# Shaping an antibody interface on a fungal thioredoxin

The target is a thioredoxin, a small redox protein, from the fungal family Mycenaceae. The binder is an antibody Fv.

Target sequence: MSMPVEVHSIQEWNNIVEASRAAGKTIVVDFHAEWCGPCKVIAPRFNQLASQNPQVQFLRVDVDEQSQIAEAFHITAMPTFFAIKDQSVVGTLRGADPKALAHLVRQHAGPNPPVAPSALNDKENSQPAVSYL

Starting design: VH: EVQLVQSGAEVKKPGSSVKVSCKASGYQSSIETTSWVRQAPGQGLEWMGEIIPFLNMNYYAQKFQGRVTITADESTSTAYMELSSLRSEDTAVYYCARDIGDEDIPTDYWGQGTLVTVSS VL: NFMLTQPHSVSESPGKTVTISCTRSSGSSSSRFLQWYQQRPGSAPTTVIYRGKTRPSGVPDRFSGSIDSSSNSASLTISGLKTEDEADYYCQSHGFSHAEIVFGGGTKLTVL

The site spans two helices, carrying Trp13 and Glu71 to Phe73, a loop with His74 and Thr76, and strands bearing Phe82, Val89 and Arg94. Binder residues are marked HC (heavy chain) or LC (light chain); unmarked residues are the target's. Numbering is sequential along each chain.

All structures here are computed, so read every effect on binding as a prediction, not a measurement. Each mutant is made from, and compared with, the working design, meaning the best so far.

## HC CDR2 and the surface around His74

Q: HC Glu50 hydrogen-bonds to His74, and HC Met57 lies against Trp13, Phe73, Ile84, Gln87 and Ser88. True or false: HC Glu50Tyr/HC Met57Gln strengthens predicted binding.

A: False; predicted binding gets far weaker, and the edits are dropped. The mutant cannot be placed reliably on the target. Crowding near His74 or a polar amide in a greasy patch could be responsible.

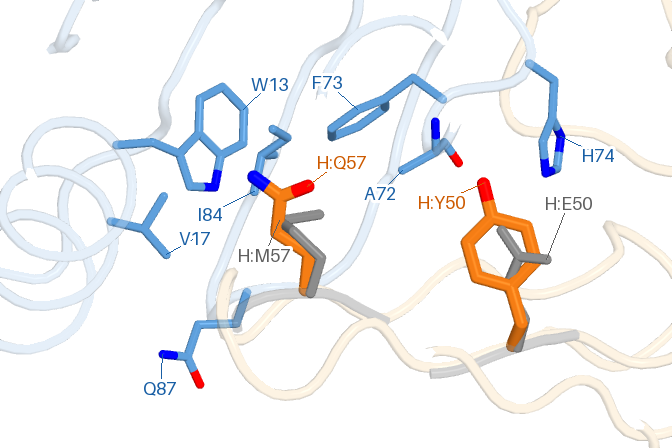
HC Glu50Tyr/HC Met57Gln overlaid on the earlier pose, with old side chains gray, new ones orange, and target residues including Trp13, Phe73 and His74 blue. These views use one predicted model apiece and draw its polar contacts as dashes; the text counts only contacts that most of the models share.

Q: HC Asn56 hydrogen-bonds to Asn14, while LC Ala99 touches Phe82 and bonds to His74 through its backbone. Does HC Asn56Gly/LC Ala99Leu improve modelled binding, or is it a liability?

A: It is a predicted liability. Glycine only grazes the target. Leucine reaches Phe73, His74, Phe82 and Val89, but His74 loses its bonds to that backbone and HC Glu50, while gaining one to LC His94. The extra packing may not repay the lost hydrogen bonds.

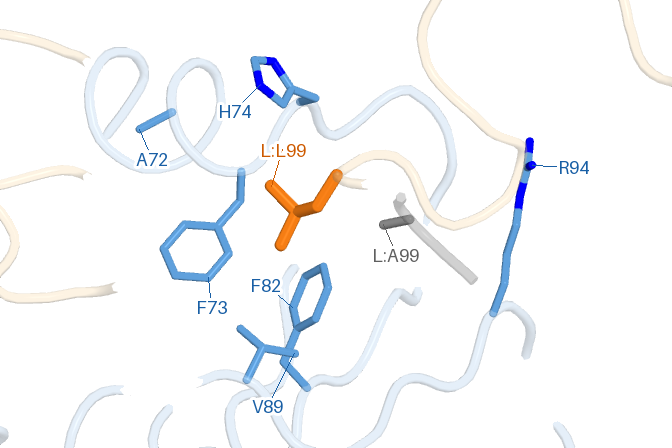
LC Ala99Leu beside Phe73, His74, Phe82 and Val89.

Q: HC Tyr59 rests against His74, Phe82 and Val89. Does the HC Tyr59Asp mutant retain less predicted affinity than the working design?

A: Yes, it is expected to retain less. Aspartate merely brushes Val89, and LC Ser97 loses its backbone bond to Thr92. A short, charged side chain is probably a poor cover for this largely nonpolar surface.

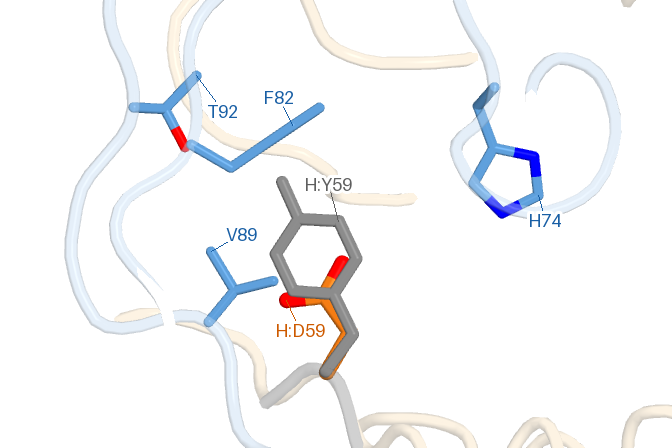
HC Tyr59Asp with His74, Phe82, Val89 and Thr92.

## HC CDR3 and the light-chain loops

Q: HC Gly101 has no lasting target contact, and LC His98 just skims Thr92. True or false: HC Gly101Phe/LC His98Thr strengthens computed binding.

A: True, computed binding improves greatly, and this becomes the working design. Phenylalanine lies against Glu71 and Ala72, and the threonine backbone hydrogen-bonds to Arg94. HC Ile31 also gains packing with Gln68, and HC Glu50 with His74. The ring plausibly fills empty space over the helix while threonine settles its loop, though neither can be credited alone.

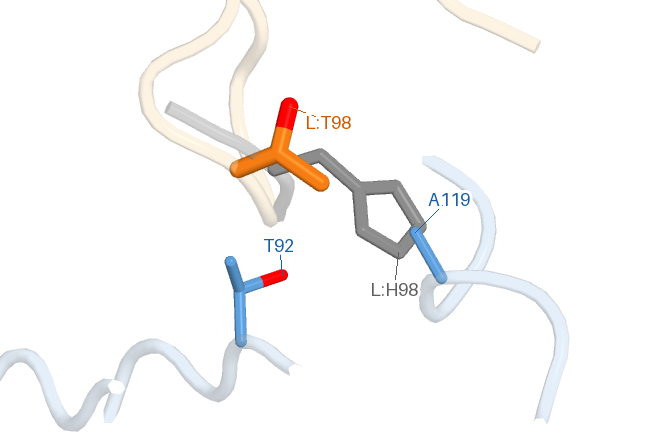
LC His98Thr near Thr92 and Ala119, with the old binder overlaid on the new pose.

Q: LC Ser29 makes no consistent contact with the target. Does LC Ser29Ile help predicted binding, or is it a liability?

A: It is a liability in the model. Isoleucine finds no partner either, and HC Phe54 loses touch with Gln68. The contacts at the edited position do not explain the decline.

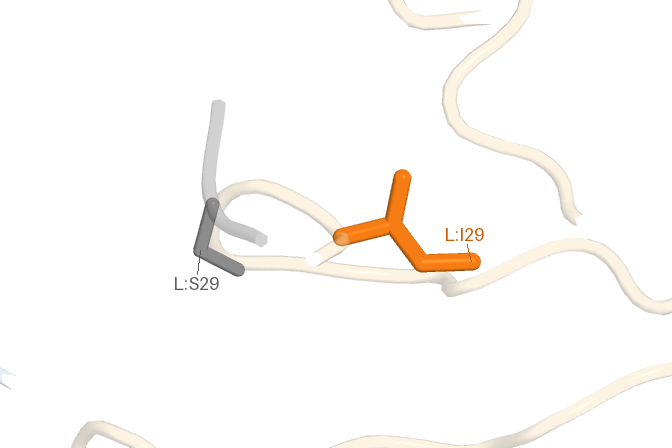
LC Ser29Ile, with the old binder overlaid on the new pose and no target residue close enough to draw.

Q: The backbone of LC Gly95 hydrogen-bonds to Arg94. Does the LC Gly95Asp mutant keep less modelled affinity than the working design?

A: Yes, it is predicted to keep far less. Aspartate forms no steady contact, despite its opposite charge to Arg94. Neighbouring LC Phe96 also trades its backbone bond to Arg94 for packing. The loop may need glycine's small size or flexibility to present its backbone.

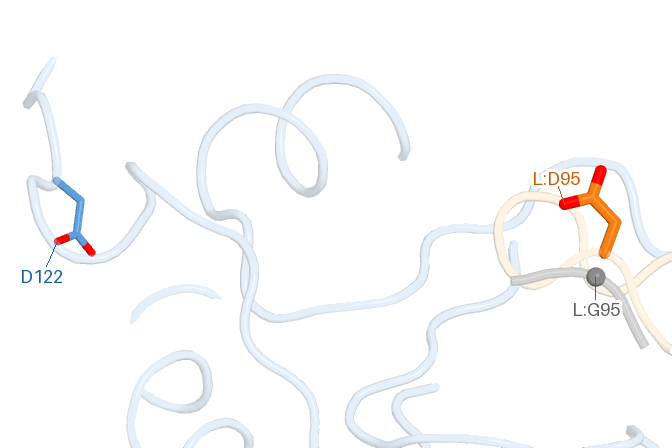
LC Gly95Asp near Asp122.

Q: HC Phe101 covers Glu71 and Ala72, while LC Ser97 lightly brushes Thr92, Leu93 and Arg94. True or false: HC Phe101Tyr/LC Ser97Leu strengthens predicted binding.

A: False; predicted binding gets weaker. Leucine gains a backbone bond to Thr92, but tyrosine keeps only the Glu71 contact. Its hydroxyl may shift the ring off Ala72, although the leucine could also be at fault.

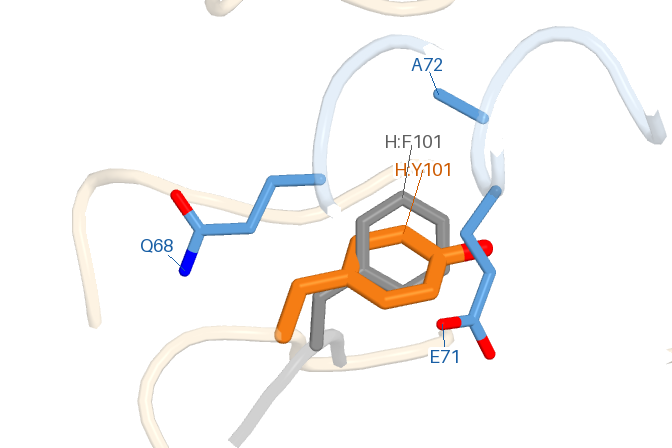
HC Phe101Tyr beside Gln68, Glu71 and Ala72.

Q: LC Arg51 lies against Glu71 in a salt bridge, and LC Ser97 skims Thr92 to Arg94. Does LC Arg51Tyr/LC Ser97Ile improve computed binding, or hurt it?

A: It hurts computed binding. Tyrosine hydrogen-bonds to Glu71 and the isoleucine backbone to Thr92, while HC Phe101 leaves Ala72 and HC Asn58 leaves Ser88. Losing the charge pair is a likely cost, and again a Thr92 bond fails to bring a net gain.

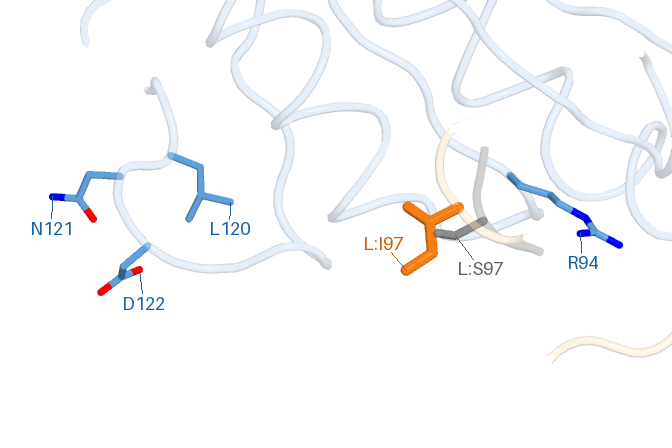
LC Ser97Ile near Arg94, Leu120, Asn121 and Asp122.

Q: LC Ser97 still makes only glancing contact with Thr92 to Arg94. Does the LC Ser97Asn mutant retain less predicted affinity than the working design?

A: No, it is predicted to hold more, and the edit joins the working design. Asparagine itself only grazes Thr92 and Arg94, while LC Phe33 gains packing against Ile75. The benefit may be indirect, through how the light-chain loops sit; the contacts give no firm explanation.

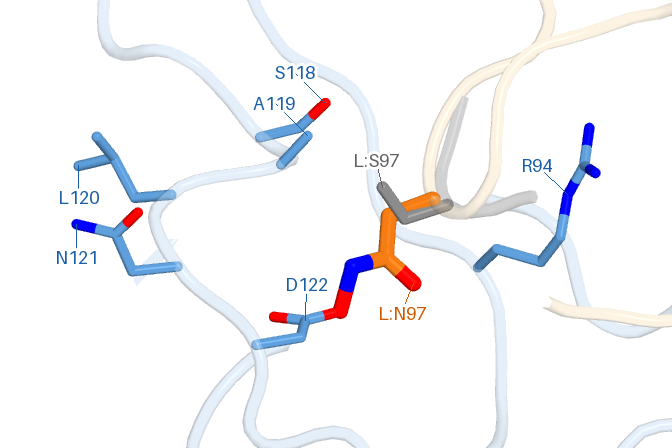
LC Ser97Asn with Arg94 and the stretch from Ser118 to Asp122.

## HC CDR2 along Asn14 and Gln87

Q: HC Asn56 bonds to Asn14; LC Ala99 touches His74 and Phe82, with a backbone bond to His74. True or false: HC Asn56Gln/LC Ala99Leu strengthens modelled binding.

A: False; modelled binding weakens. Glutamine hydrogen-bonds to Asn14, Glu18 and, through its backbone, Gln87. Leucine again spreads onto Phe73 and Val89 without the His74 bond, and HC Tyr59 loses Phe82. Crowding by leucine may outweigh whatever glutamine adds.

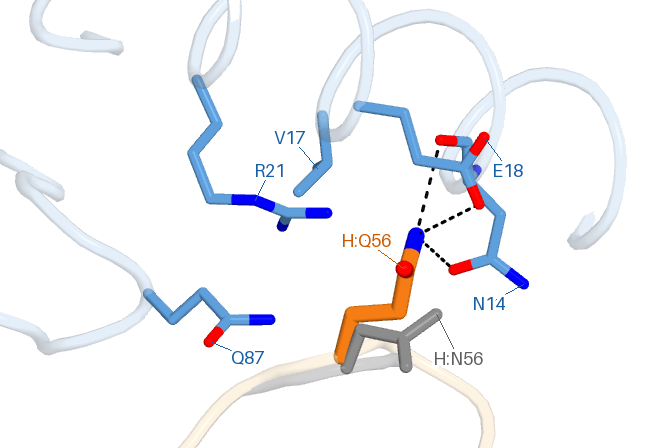
HC Asn56Gln among Asn14, Glu18 and Gln87.

Q: HC Asn56 bonds to Asn14, and HC Asn58 pairs backbone to backbone with Gln87 and Val89. Does HC Asn56Gln/HC Asn58Phe improve predicted binding, or is it a liability?

A: Neither; the prediction is about neutral, and the working design stays. Glutamine repeats its wider network, while phenylalanine keeps the backbone pairing and leans on Gln87. The new contacts may be worth little in competition with water, or the edits may offset each other.

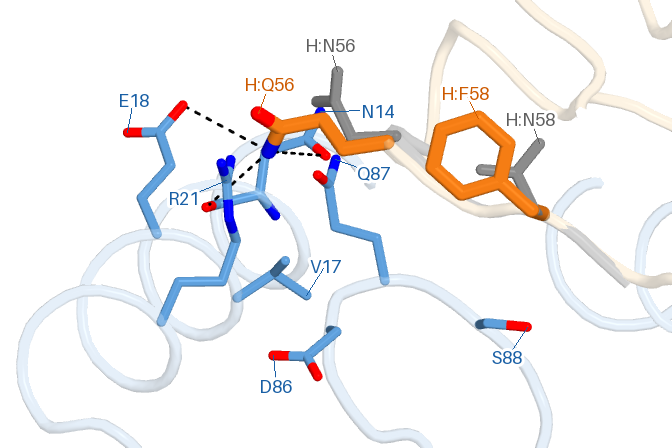
HC Asn56Gln/HC Asn58Phe with Asn14, Glu18, Gln87 and Ser88.

## LC CDR3 facing Thr76 and Arg94

Q: LC His94 rests on Thr76 and hydrogen-bonds to it and target Arg94. LC Ala99 bonds to His74 and touches Phe82. Does the LC His94Arg/LC Ala99Leu mutant retain less computed affinity than the working design?

A: Yes, computed affinity falls sharply. The new arginine bonds to His74 instead, and leucine packs more widely but loses its backbone bond. The binder shifts, and HC Glu50 loses its His74 bond. Two larger side chains probably overfill this region.

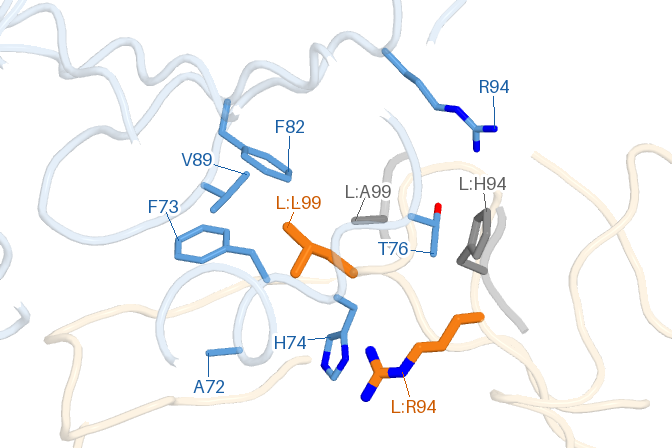
LC His94Arg/LC Ala99Leu around the target's His74, Thr76, Phe82 and Arg94.

Q: LC His94 links Thr76 and target Arg94. True or false: LC His94Arg alone strengthens predicted binding.

A: False; predicted binding gets far weaker even without the leucine. Arginine again abandons both partners for His74, and heavy-chain contacts with Gln68 and Glu71 are lost. Compact histidine seems to fit where a long, positive side chain cannot, perhaps partly because target Arg94 repels it.

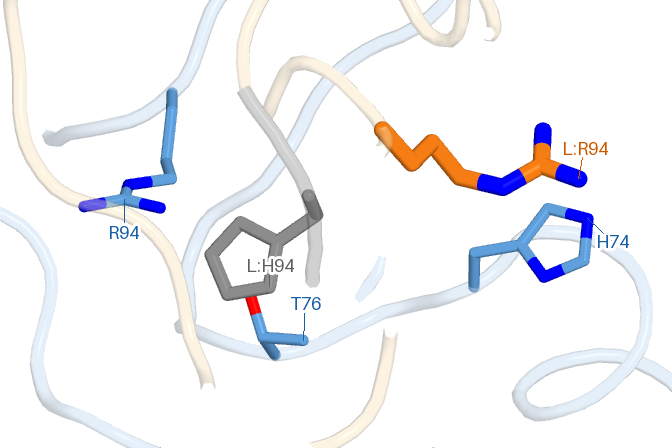
LC His94Arg with the target's His74, Thr76 and Arg94.

Q: HC Asn58 pairs with the Gln87 and Val89 backbone, and LC His94 holds Thr76 and target Arg94. Does HC Asn58Phe/LC His94Arg improve modelled binding, or is it a liability?

A: It is a large predicted liability. Phenylalanine preserves the pairing and touches Gln87, but arginine again turns to His74. Given its effect alone, the arginine probably accounts for most of the loss.

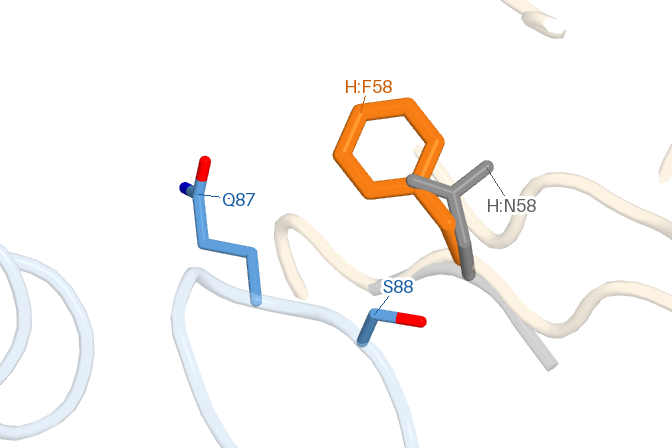
HC Asn58Phe beside Gln87 and Ser88.

## The heavy-chain loops between helix and strand

Q: HC Met57 nestles among Trp13, Phe73, Ile84, Gln87 and Ser88, and HC Tyr59 covers Phe82 and Val89. Does the HC Met57Asn/HC Tyr59Met mutant keep less predicted affinity than the working design?

A: Yes, it is expected to keep far less. Asparagine loses Trp13 and Ser88, while the new methionine touches Phe73, His74 and Val89 but misses Phe82. Contacts elsewhere are both gained and lost. Uncovering the aromatic Trp13 and Phe82 is a likely cost.

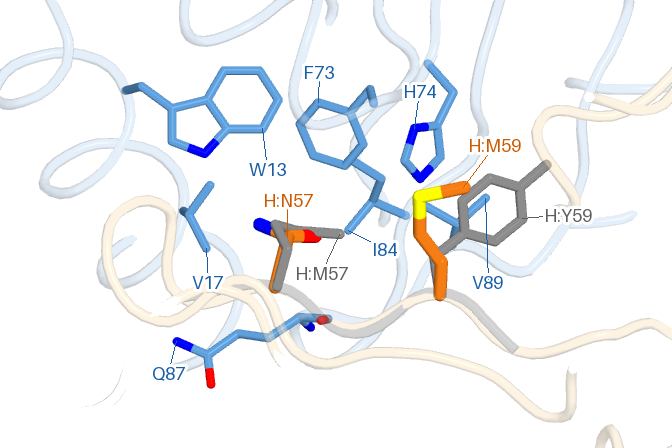
HC Met57Asn/HC Tyr59Met with Trp13, Phe73, His74, Ile84 and Val89.

Q: HC Glu32 has no regular target partner, and HC Asn56 bonds to Asn14. True or false: HC Glu32Asn/HC Asn56Gln strengthens computed binding.

A: False; computed binding gets weaker. Glutamine again reaches Asn14, Glu18 and Gln87, and the new asparagine finds no partner. HC Ile31 loses Gln68, LC Ser30 loses Thr76, and LC Phe33 loses Ile75. HC Glu32 might support the loops indirectly, but its role is not isolated.

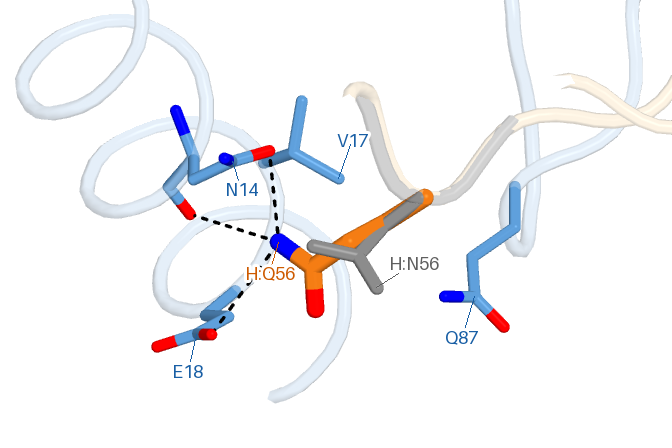
HC Asn56Gln near Asn14, Val17, Glu18 and Gln87.

Q: HC Asn58 holds Gln87 and Val89 through its backbone. Does HC Asn58Phe alone improve predicted binding, or is it a liability?

A: It is a predicted liability. The pairing survives, the ring meets Gln87 and Ser88, and HC Asn56 gains a backbone bond to Gln87. However, LC Ser30 loses Thr76, and LC Phe33 loses Glu71 and Ile75. The local gain may come at the expense of the light chain's fit.

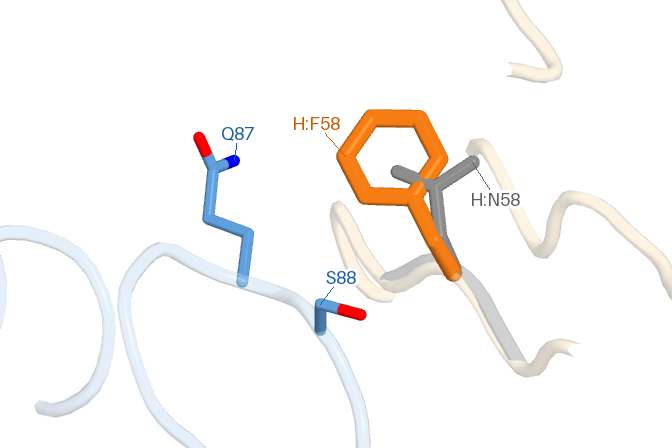
HC Asn58Phe next to Gln87 and Ser88.

## The whole interface

The best design carries HC Gly101Phe/LC Ser97Asn/LC His98Thr. It is predicted to bind far better than the start, and its interface is modelled with confidence.

Final design: VH: EVQLVQSGAEVKKPGSSVKVSCKASGYQSSIETTSWVRQAPGQGLEWMGEIIPFLNMNYYAQKFQGRVTITADESTSTAYMELSSLRSEDTAVYYCARDIFDEDIPTDYWGQGTLVTVSS VL: NFMLTQPHSVSESPGKTVTISCTRSSGSSSSRFLQWYQQRPGSAPTTVIYRGKTRPSGVPDRFSGSIDSSSNSASLTISGLKTEDEADYYCQSHGFNTAEIVFGGGTKLTVL

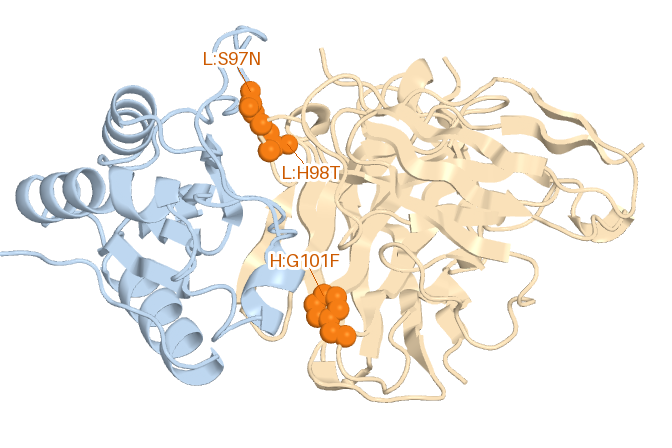
The final complex, with the target pale blue, the binder pale orange, and side chains that differ from the start as orange spheres.

The predictions favor a hydrophobic centre, with HC Phe54, HC Leu55, HC Met57 and HC Tyr59 covering the surface around Ile10, Trp13, Phe73 and Phe82, beside the backbone pairing of HC Asn58. They favor phenylalanine at HC 101, over Glu71 and Ala72, together with threonine at LC 98. The best design also keeps HC Glu50 bonded to His74, and LC Arg32 and LC Arg51 in salt bridges with Glu71.

In LC CDR3, they favor histidine at 94 for Thr76 and target Arg94, glycine at 95, polar asparagine at 97 and small alanine at 99. They argue against aspartate at HC 59 or LC 95, arginine at LC 94, phenylalanine at HC 58 and isoleucine at LC 29. Polar amides at HC 57 and larger aliphatic side chains at LC 97 or LC 99 also fare poorly, though only tested alongside other edits. Above all, the predictions favor additions that leave the existing hydrogen bonds and packing intact.